# Reviewing an antibody interface with a putative Se/S carrier protein

The target was a putative Se/S carrier protein-like domain-containing protein from Eubacteriales, possibly just one domain of it. The site combined an exposed strand near the C-terminus with neighbouring loops and the edge of a helix. The binder was an antibody Fv, numbered here sequentially along each chain.

Target sequence: MDCLGIMESGNYVYKLCSILEKKGYVFEVVSVPCHIAKSGCGYCLKFPEEYMDLVVNEAYVNKMPILEIYQVKPGFKKNKYTLIK

Starting Fv: VH: QVQLQESGPGLVKPSETLSLTCTVSGGSISGYLWSWIRQPPGKGLEWIGYISDSGTANYNPSLKSRVTISVDTAKNQFSLNLNSVTAADTAVYYCARQDTAESPSGVEVLVMGVWGQGTPVTVSS VL: DIVMTQSPLSLPVTPGEPASMSCRSSQSLLHSIVGNLLDWYLQKPGQSPQLLIYLASTRFSGVSDRFSGSGSGTNFTLKISRVEAEDVGVYYCMQSLEYPRTFGPGTKVDIK

Here is the predicted structure of the unmutated complex.
């Protein structure tokens, strides 16, 4: 099950993605879905739930903390988003 | 209908480890977050932590150094271990399933919609 | 941690009359996407807690429409329009904005 990590800025998302990639973890930067976008489109990190601790810890030690985490469930016609952190 | 049942010793000696199991029946452990909550006698509720079906856990910082929550999807169970117990750990311990609930925006939130009946644990010196 | 407070701590009630109780948080529970992350639970005597209200004002499935929640930010109210004997118990508010989840101390509702 996939998670979306919301960060303060898209720059943080791309930087975190790059840091993880250099460590051998390839995750996706995706547009924030409209259902969870606050005032406009932005970017967030998409990662499998089993990598939660890795992603959160790497963000923390690099002083770019994950602000919120949504779980994505595949829906019949559209995805469902659950705020989990 | 899903049902949760706590089990384990009702009496634990100080400095030992409290071990509890929550057995899930009438539903699958997969796809949910699973919580432990406790209530000291005559007092309020304290959230202990949760675990996902994939094993990702989150603990109350007040207990983090002593607590471990684990999941066994094959047995449809999740468990609580609390190390080095004292009289302050005497409580009724509840397990709960976190259900999704829809907000007006269509984004879901987590609520504790299903609870076990609770199991009393006394730490006696 | 978000500190939750409740008043009154004890609420004697008369069957058939309305009842009201308050919950306050040390910081705003308002989330811009989902709303106010404040839940209400009832623990009847000898029972485990049961969810009544989530997102401050939405009744959980199967909960009587005699219960209503309101409020926003740091101040929340739970009302019972006509108290019944089965409403006796301790009412807890809980914030779900952040971890650890934290509960208020409870409002104990008893028949006079």
């Amino acid at each position: 099950m996939d998670c979306l990590g919301i960060m303060e800025s898209g720059n943080y998302v791309y930087k975190l993605c790059s840091i993880l990639e250099k460590k051998g973890y390839v995750f996706e930067v995706v547009s924030v879905p409209c259902h969870i976008a606050k005032s406009g489109c932005g970017y967030c990190l998409k990662f499998p739930e089993e990598y939660m601790d890795l992603v959160v810890n790497e963000a923390y030690v690099n002083k770019m903390p994950i602000l919120e985490i949504y779980q994505v469930k595949p829906g019949f016609k559209k995805n469902k988003y659950t705020l989990i952190k | 209908q899903v049902q949760l049942q706590e089990s384990g010793p009702g009496l634990v000696k100080p400095s030992e480890t409290l071990s509890l199991t929550c057995t899930v029946s009438g539903g699958s452990i997969s796809g949910y977050l699973w919580s432990w909550i406790r209530q000291p006698p005559g007092k309020g509720l304290e959230w202990i932590g949760y675990i996902s079906d994939s094993g990702t856990a989150n603990y109350n910082p007040s207990l983090k150094s002593r607590v471990t929550i684990s999941v066994d999807t094959a047995k449809n169970q999740f468990s609580l271990n609390l190390n080095s117990v004292t009289a302050a750990d005497t409580a009724v311990y509840y397990c709960a399933r976190q259900d999704t609930a829809e907000s007006p925006s269509g984004v879901e939130v987590l609520v504790m919609g299903v609870w076990g009946q609770g199991t009393p644990v006394t730490v006696s010196s | 941690d978000i500190v939750m407070t409740q008043s009154p701590l004890s609420l004697p009630v008369t069957p058939g009359e309305p009842a009201s109780m308050s919950c306050r948080s040390s910081q705003s529970l308002l989330h811009s996407i989902v709303g106010n992350l404040l839940d209400w639970y009832l623990q009847k005597p000898g029972q485990s807690p049961q969810l009544l209200i989530y997102l401050a004002s939405t009744r959980f499935s199967g909960v009587s429409d005699r219960f209503s929640g309101s409020g926003s930010g740091t101040n929340f109210t739970l009302k019972i329009s006509r108290v019944e004997a089965e409403d006796v118990g301790v009412y807890y508010c809980m914030q779900s904005l952040e971890y650890p989840r934290t509960f208020g101390p409870g409002t104990k509702v008893d028949i006079k």

All structures and binding changes came from computational prediction, and none was measured.

Initially, heavy-chain CDR-H3 ran alongside target K80 to I84, with heavy-chain E108 pairing its backbone with target Y81 and L83. CDR-H2 offered hydroxyl groups to target E49, while light-chain CDR-L1 touched target I36, K38, E68 and L83. Each mutant was compared with the reference, meaning the best design so far, which at first was the starting Fv.

## The rim of the site and the E49–M52 patch

The first mutant carried heavy-chain Y50→F/S105→Q. The predicted call was reduced binding. The old side chains had only grazed target K85 and H35, respectively, and their replacements made no steady contact. Heavy-chain S52 also lost its hydrogen bond to target E49, which may have contributed.

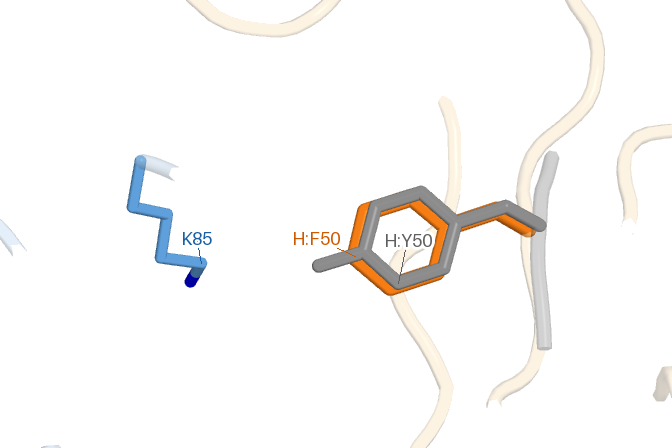
Heavy-chain Y50→F beside target K85, with the old side chain gray, the new one orange and the target blue, as in all close-ups. Dashes in these pictures mark polar contacts in a single prediction; a bond that most other predictions lack is treated as absent in the text.

Next came heavy-chain V109→K with light-chain I33→V. Predicted affinity was about the same, so the reference stayed. The lysine skimmed target T82 and L83 just as its predecessor had. The shorter light-chain side chain kept target I36 but no longer reached K38, suggesting that this contact mattered little.

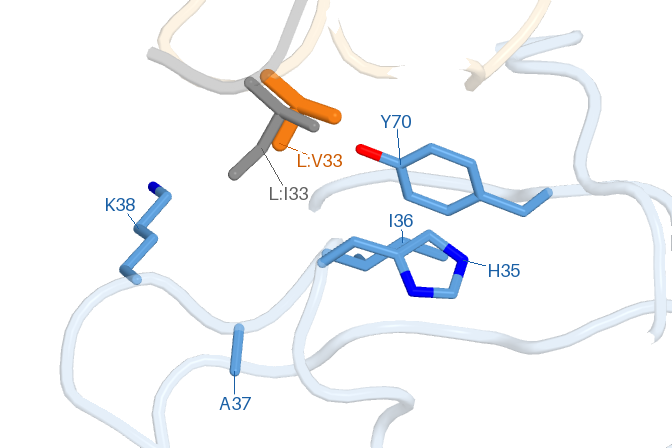
Light-chain I33→V among target H35, I36, A37, K38 and Y70.

When heavy-chain Y50→W/S52→D/T56→S/V107→L was introduced, predicted binding fell sharply. The aspartate replaced a hydrogen bond to target E49 with a nearby negative charge, a likely source of repulsion. The serine gave up threonine's packing against target M52, although the tryptophan now touched that residue. The leucine lost target Y70, and heavy-chain G106 lost its backbone hydrogen bond to target K80.

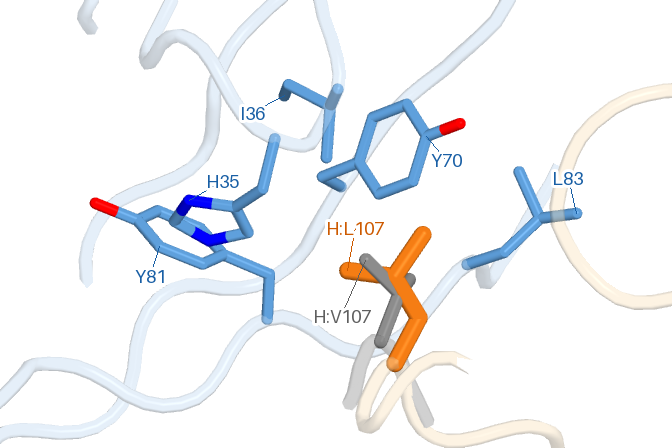
Heavy-chain V107→L with target H35, I36, Y70, Y81 and L83.

With heavy-chain L33→I/S52→F, the computed verdict on binding was improvement, and this mutant became the reference. In CDR-H2, phenylalanine traded serine's hydrogen bond for packing against target E49 and M52, while the CDR-H1 isoleucine just reached target I84. Heavy-chain D53 no longer sat close to the like charge of target E49. Covering nonpolar surface plausibly helped, though neither swap was tested alone.

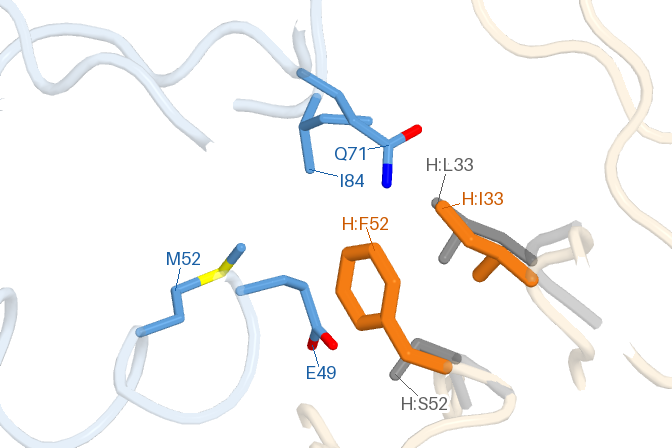
Heavy-chain L33→I/S52→F near target E49, M52, Q71 and I84.

## CDR-H3 and the adjoining CDR-H2 surface

For heavy-chain A101→P/S103→A, the predicted call was enhanced binding, and both swaps were carried forward. Neither position held the target before or after. Nearby, however, heavy-chain T100 gained a hydrogen bond to target K73 and packing on T82, so the swaps may have reshaped CDR-H3, with proline restricting its backbone. The gain came despite heavy-chain T56 losing its bond to target E49 and heavy-chain D53 drifting back toward that acid.

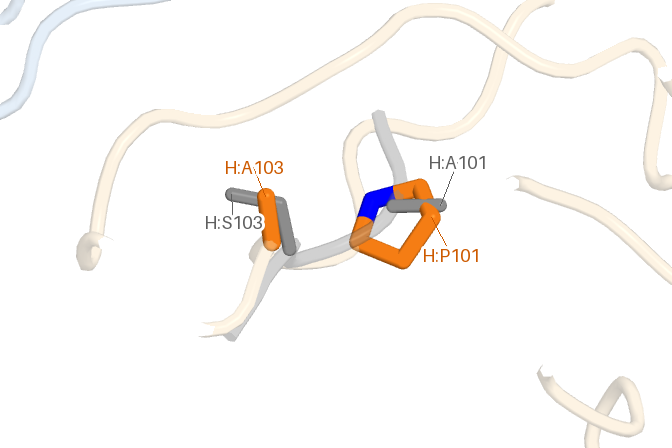
Heavy-chain A101→P/S103→A, with no target residue near enough to be drawn.

Heavy-chain S30→R/I33→Y/F52→L/N58→R followed, and predicted affinity worsened. The reference phenylalanine by now covered target E49, M52 and I84, whereas leucine reached only E49. The tyrosine settled against target Q71 and I84, and heavy-chain R58 bonded to the backbone of target K85, while heavy-chain R30 stayed clear. These additions may not have repaid the lost ring.

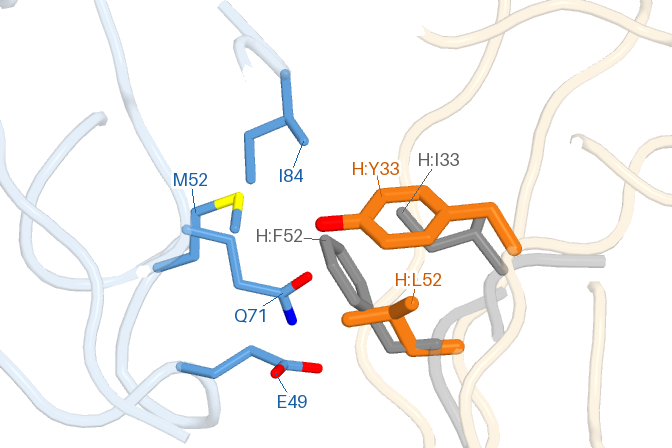
Heavy-chain I33→Y/F52→L with target E49, M52, Q71 and I84.

When heavy-chain F52→M/T100→W entered the reference, modelled binding declined. Methionine kept the ring's partners, target E49, M52 and I84, though perhaps less snugly. Tryptophan lay against target K73 but lost threonine's hydrogen bond to it and the packing on target T82, the more visible cost.

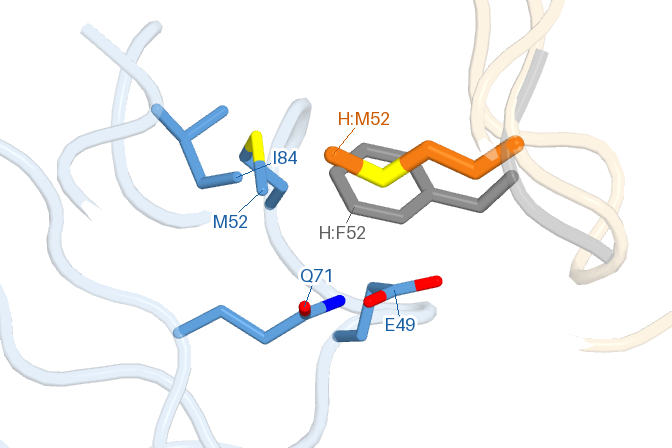
Heavy-chain F52→M facing target E49, M52, Q71 and I84.

The computed verdict on heavy-chain Y50→W/F52→H was a large impairment of binding. Histidine formed hydrogen bonds to target E49 and Q71 but left M52 and I84. Tryptophan packed against target K85, where tyrosine had brushed M52 and I84. Polar bonds appeared a poor substitute for nonpolar cover, although the bulky tryptophan could also have been responsible.

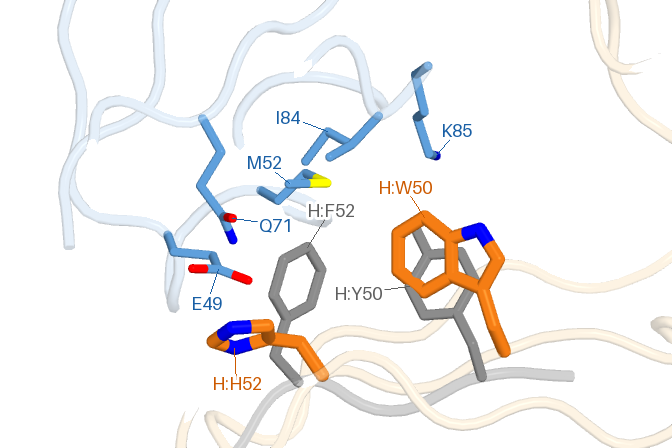
Heavy-chain Y50→W/F52→H near target E49, M52, Q71, I84 and K85.

## The K80–K85 stretch and its neighbours

Another mutant carried heavy-chain E108→D/L110→R. The predicted call was much weaker binding. Aspartate preserved the backbone pairing but lost glutamate's hydrogen bond to target T82, and its salt bridge shifted from target K73 to K80. Arginine still lay on target T82 and I84, bringing charge to a spot leucine had covered. Heavy-chain T100 and light-chain Y99 also lost hydrogen bonds, suggesting a disturbance along the whole strand.

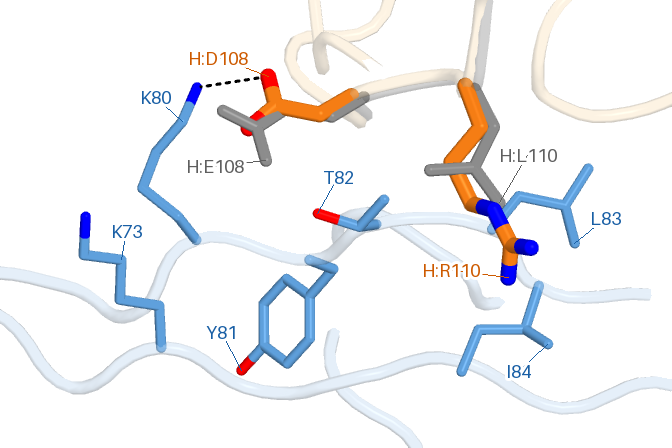
Heavy-chain E108→D/L110→R along target K73 and K80 to I84.

Heavy-chain T56→S/L110→F came next, and predicted affinity dropped steeply. Serine gained a hydrogen bond to the backbone of target E49, and phenylalanine added target L83 to leucine's contacts with T82 and I84. Light-chain Y99 exchanged its bond to the backbone of target I84 for packing. Crowding by the ring was possible, but the contacts did not explain so large a loss.

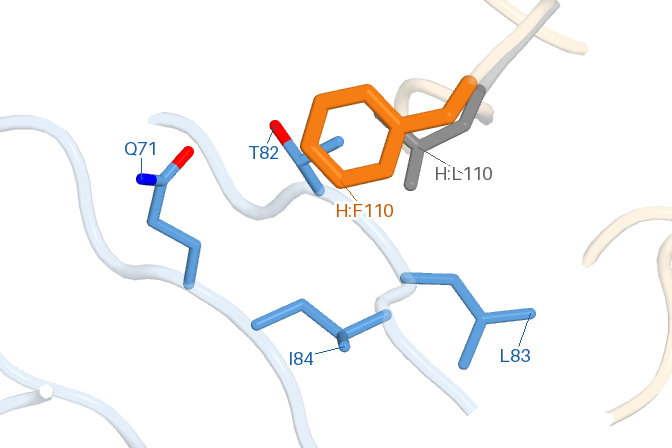
Heavy-chain L110→F beside target Q71, T82, L83 and I84.

When heavy-chain T56→V/A57→T/Q98→Y and light-chain Y99→K were introduced, predicted binding improved, giving a new reference. Valine, shaped like threonine but nonpolar, turned glancing contact into packing on target E49 and M52. Heavy-chain T57 still only skimmed target D53, and heavy-chain Y98 made no steady contact. The light-chain lysine gave up tyrosine's bond to target I84, while heavy-chain Y50 and light-chain L97 gained hydrogen bonds to target K85. No single swap could be credited.

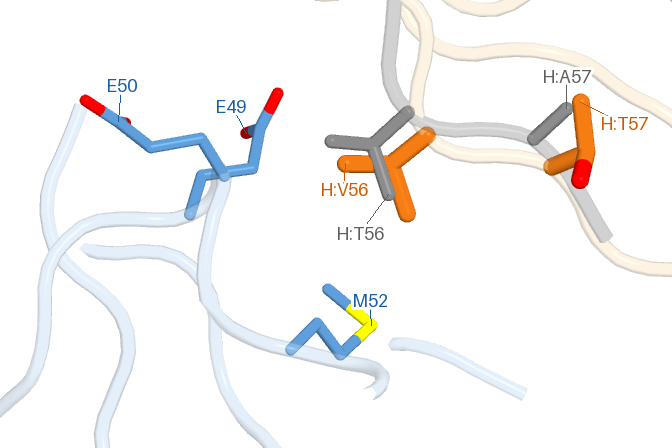
Heavy-chain T56→V/A57→T near target E49, E50 and M52.

With heavy-chain D53→H and light-chain L97→Q, the computed verdict was essentially no change in binding, and neither was kept. Histidine removed the like charge near target E49 but made no steady contact. Glutamine retained leucine's hydrogen bond to target K85, as expected of a bond made through the binder's backbone.

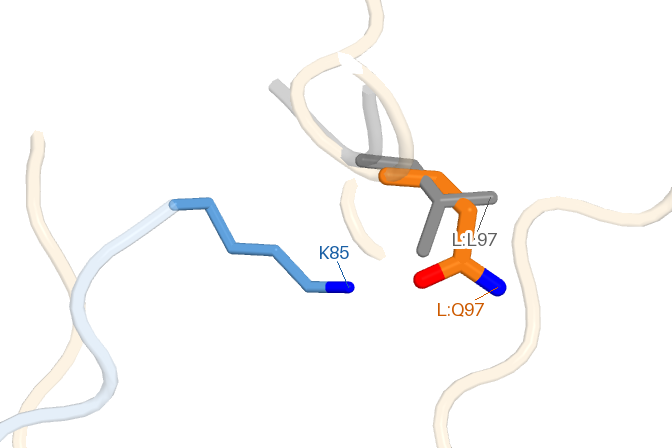
Light-chain L97→Q next to target K85.

## The acidic loop and the contacts around the strand

For heavy-chain F52→K/S54→R, the predicted call was reduced binding. Arginine replaced serine's hydrogen bond with salt bridges to target E49 and E50. Lysine touched target E49 and bonded to Q71 but abandoned M52 and I84. Matching exposed charges apparently did not make up for uncovering that nonpolar patch.

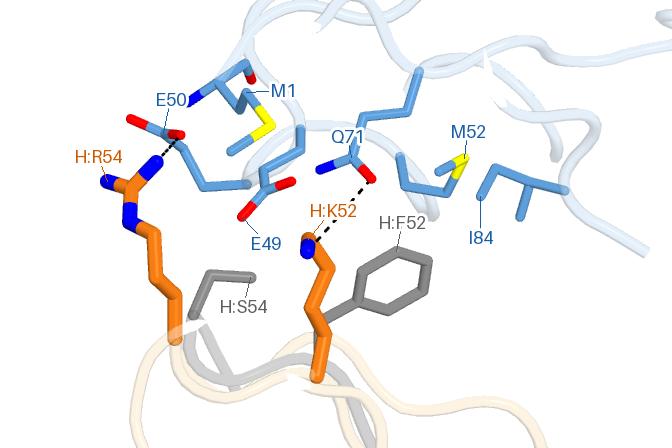
Heavy-chain F52→K/S54→R with target M1, E49, E50, M52, Q71 and I84.

Heavy-chain Y50→R was then paired with light-chain I33→L. Predicted affinity was roughly maintained, leaving the reference in place. Arginine kept tyrosine's hydrogen bond to the backbone of target K85 without the packing, and leucine held target I36 but not K38. Heavy-chain S54 gained contacts with target E49 and E50, possibly offsetting these losses.

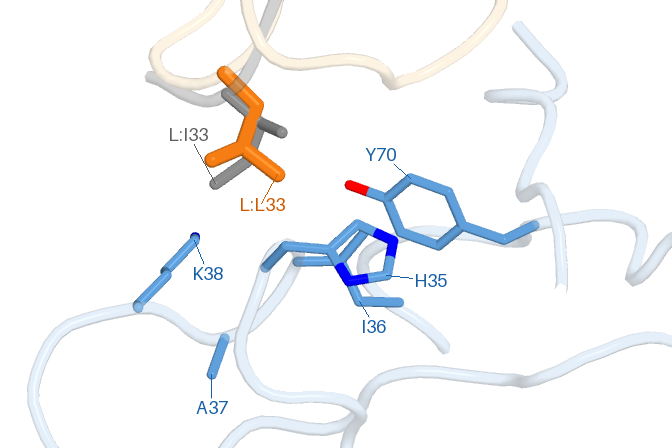
Light-chain I33→L among target H35, I36, A37, K38 and Y70.

When heavy-chain Y50→F/T100→Q was introduced, modelled binding declined. Lacking a hydroxyl, phenylalanine lost the bond to target K85 and only grazed I84 and K85. Glutamine stayed on target T82 and hydrogen-bonded to it, but released K73. Either lost bond could have mattered.

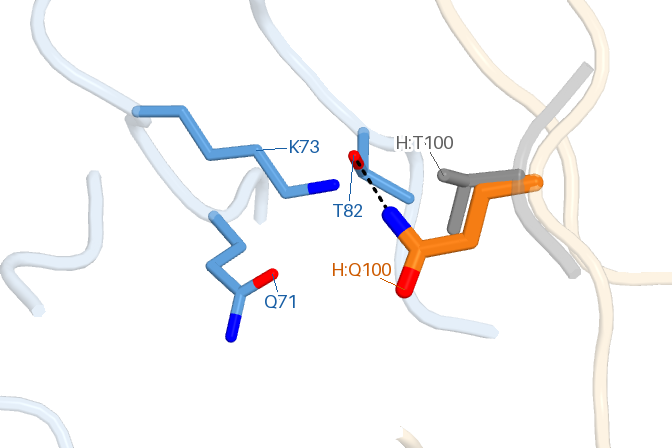
Heavy-chain T100→Q near target Q71, K73 and T82.

The computed verdict on heavy-chain S54→L with light-chain S96→E was impaired binding. Leucine could not replace serine's hydrogen bond to target E49 and hardly touched it. The glutamate, like the serine before it, only brushed target K85 and formed no salt bridge. Heavy-chain Y50 and V56 also lost packing on target K85 and E49, respectively.

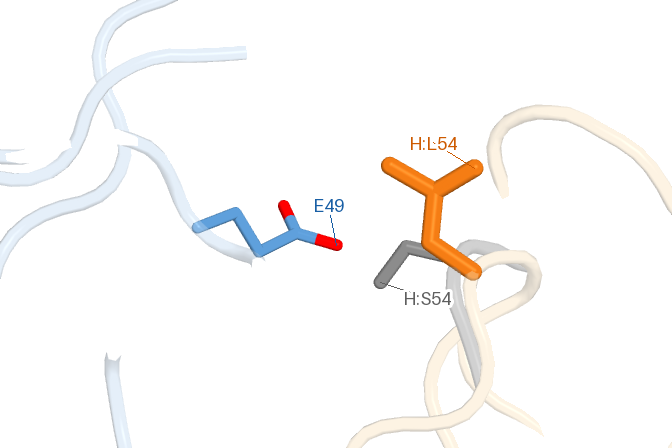
Heavy-chain S54→L beside target E49.

## CDR-L1 and the H35–K38 loop

For light-chain S32→L/I33→T, the predicted call was little effect on binding. Leucine packed on target K38, which serine had only skimmed, while threonine loosened isoleucine's hold on target I36 and K38. The swaps may have cancelled out, or this edge may have contributed little.

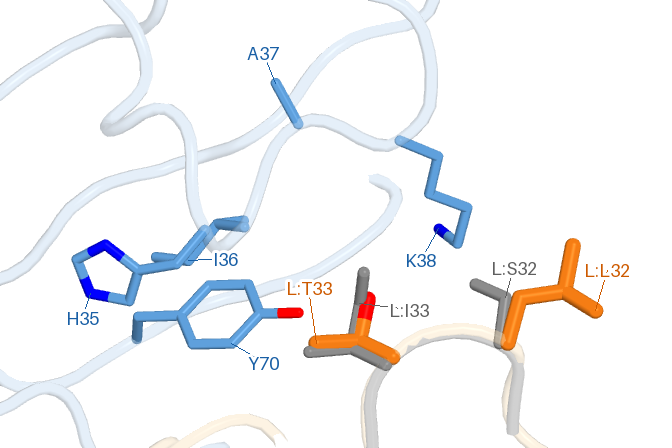
Light-chain S32→L/I33→T with target H35, I36, A37, K38 and Y70.

Heavy-chain Y50→F was also combined with light-chain S32→W. Predicted affinity held about level, and the reference stood. Phenylalanine again lost the bond to target K85, while tryptophan spread across target I36, A37 and K38, well beyond serine's reach. The added packing may have balanced the loss, or the tyrosine hydroxyl may have been dispensable.

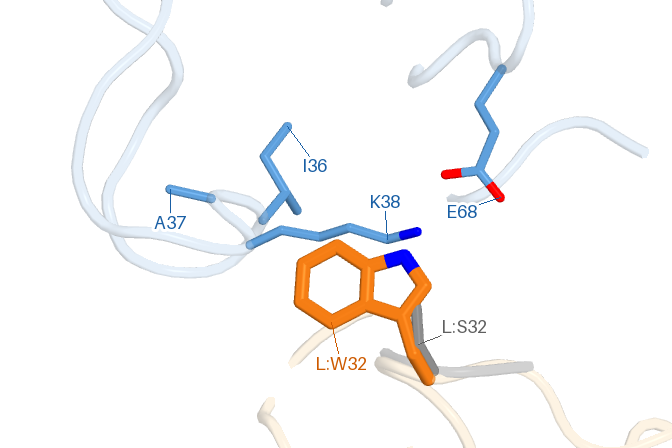
Light-chain S32→W near target I36, A37, K38 and E68.

## The interface as a whole

The best design carried heavy-chain L33→I/S52→F/T56→V/A57→T/Q98→Y/A101→P/S103→A and light-chain Y99→K. Its predicted binding was far better than that of the starting Fv, and its interface was modelled with confidence.

Final Fv: VH: QVQLQESGPGLVKPSETLSLTCTVSGGSISGYIWSWIRQPPGKGLEWIGYIFDSGVTNYNPSLKSRVTISVDTAKNQFSLNLNSVTAADTAVYYCARYDTPEAPSGVEVLVMGVWGQGTPVTVSS VL: DIVMTQSPLSLPVTPGEPASMSCRSSQSLLHSIVGNLLDWYLQKPGQSPQLLIYLASTRFSGVSDRFSGSGSGTNFTLKISRVEAEDVGVYYCMQSLEKPRTFGPGTKVDIK

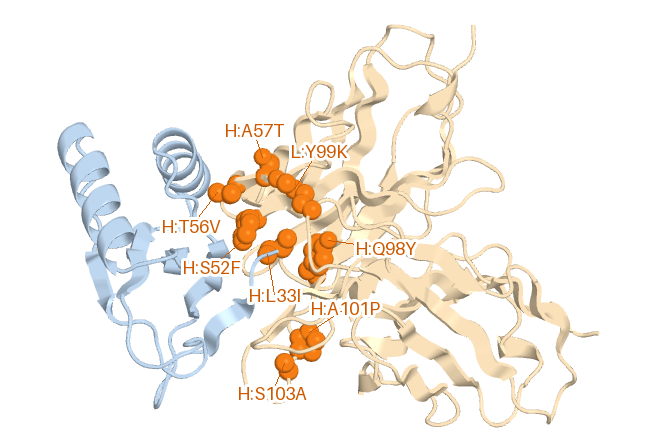
The final complex, with the target pale blue, the binder pale orange and side chains that differ from the start as orange spheres.

Because swaps always came in groups, the preferences at single positions remained inferences. Along the target strand, the predictions favored backbone pairing with Y81 and L83, supported by glutamate at heavy-chain 108 and a small hydroxyl side chain at heavy-chain 100, both reaching target K73 and T82. They favored leucine at heavy-chain 110 over target T82 and I84, and the proline and alanine pair at heavy-chain 101 and 103. Heavy-chain E102 and V107 and light-chain H31 held target K80, Y70 and E68, respectively, from start to finish.

Over target M52 and I84, the predictions favored a nonpolar aromatic ring at heavy-chain 52, flanked by valine at heavy-chain 56. Polar groups suited the margins, with serine at heavy-chain 54 for target E49 and a hydrogen-bond donor, tyrosine or arginine, at heavy-chain 50 for the backbone of target K85. Light-chain 32 and 33 tolerated varied side chains.

The predictions argued against replacing the heavy-chain 52 ring with polar, charged or aliphatic side chains, even when new hydrogen bonds appeared. The steepest predicted losses came in mutants with tryptophan at heavy-chain 50, serine at heavy-chain 56, a shortened acid at heavy-chain 108, or a larger or charged residue at heavy-chain 110.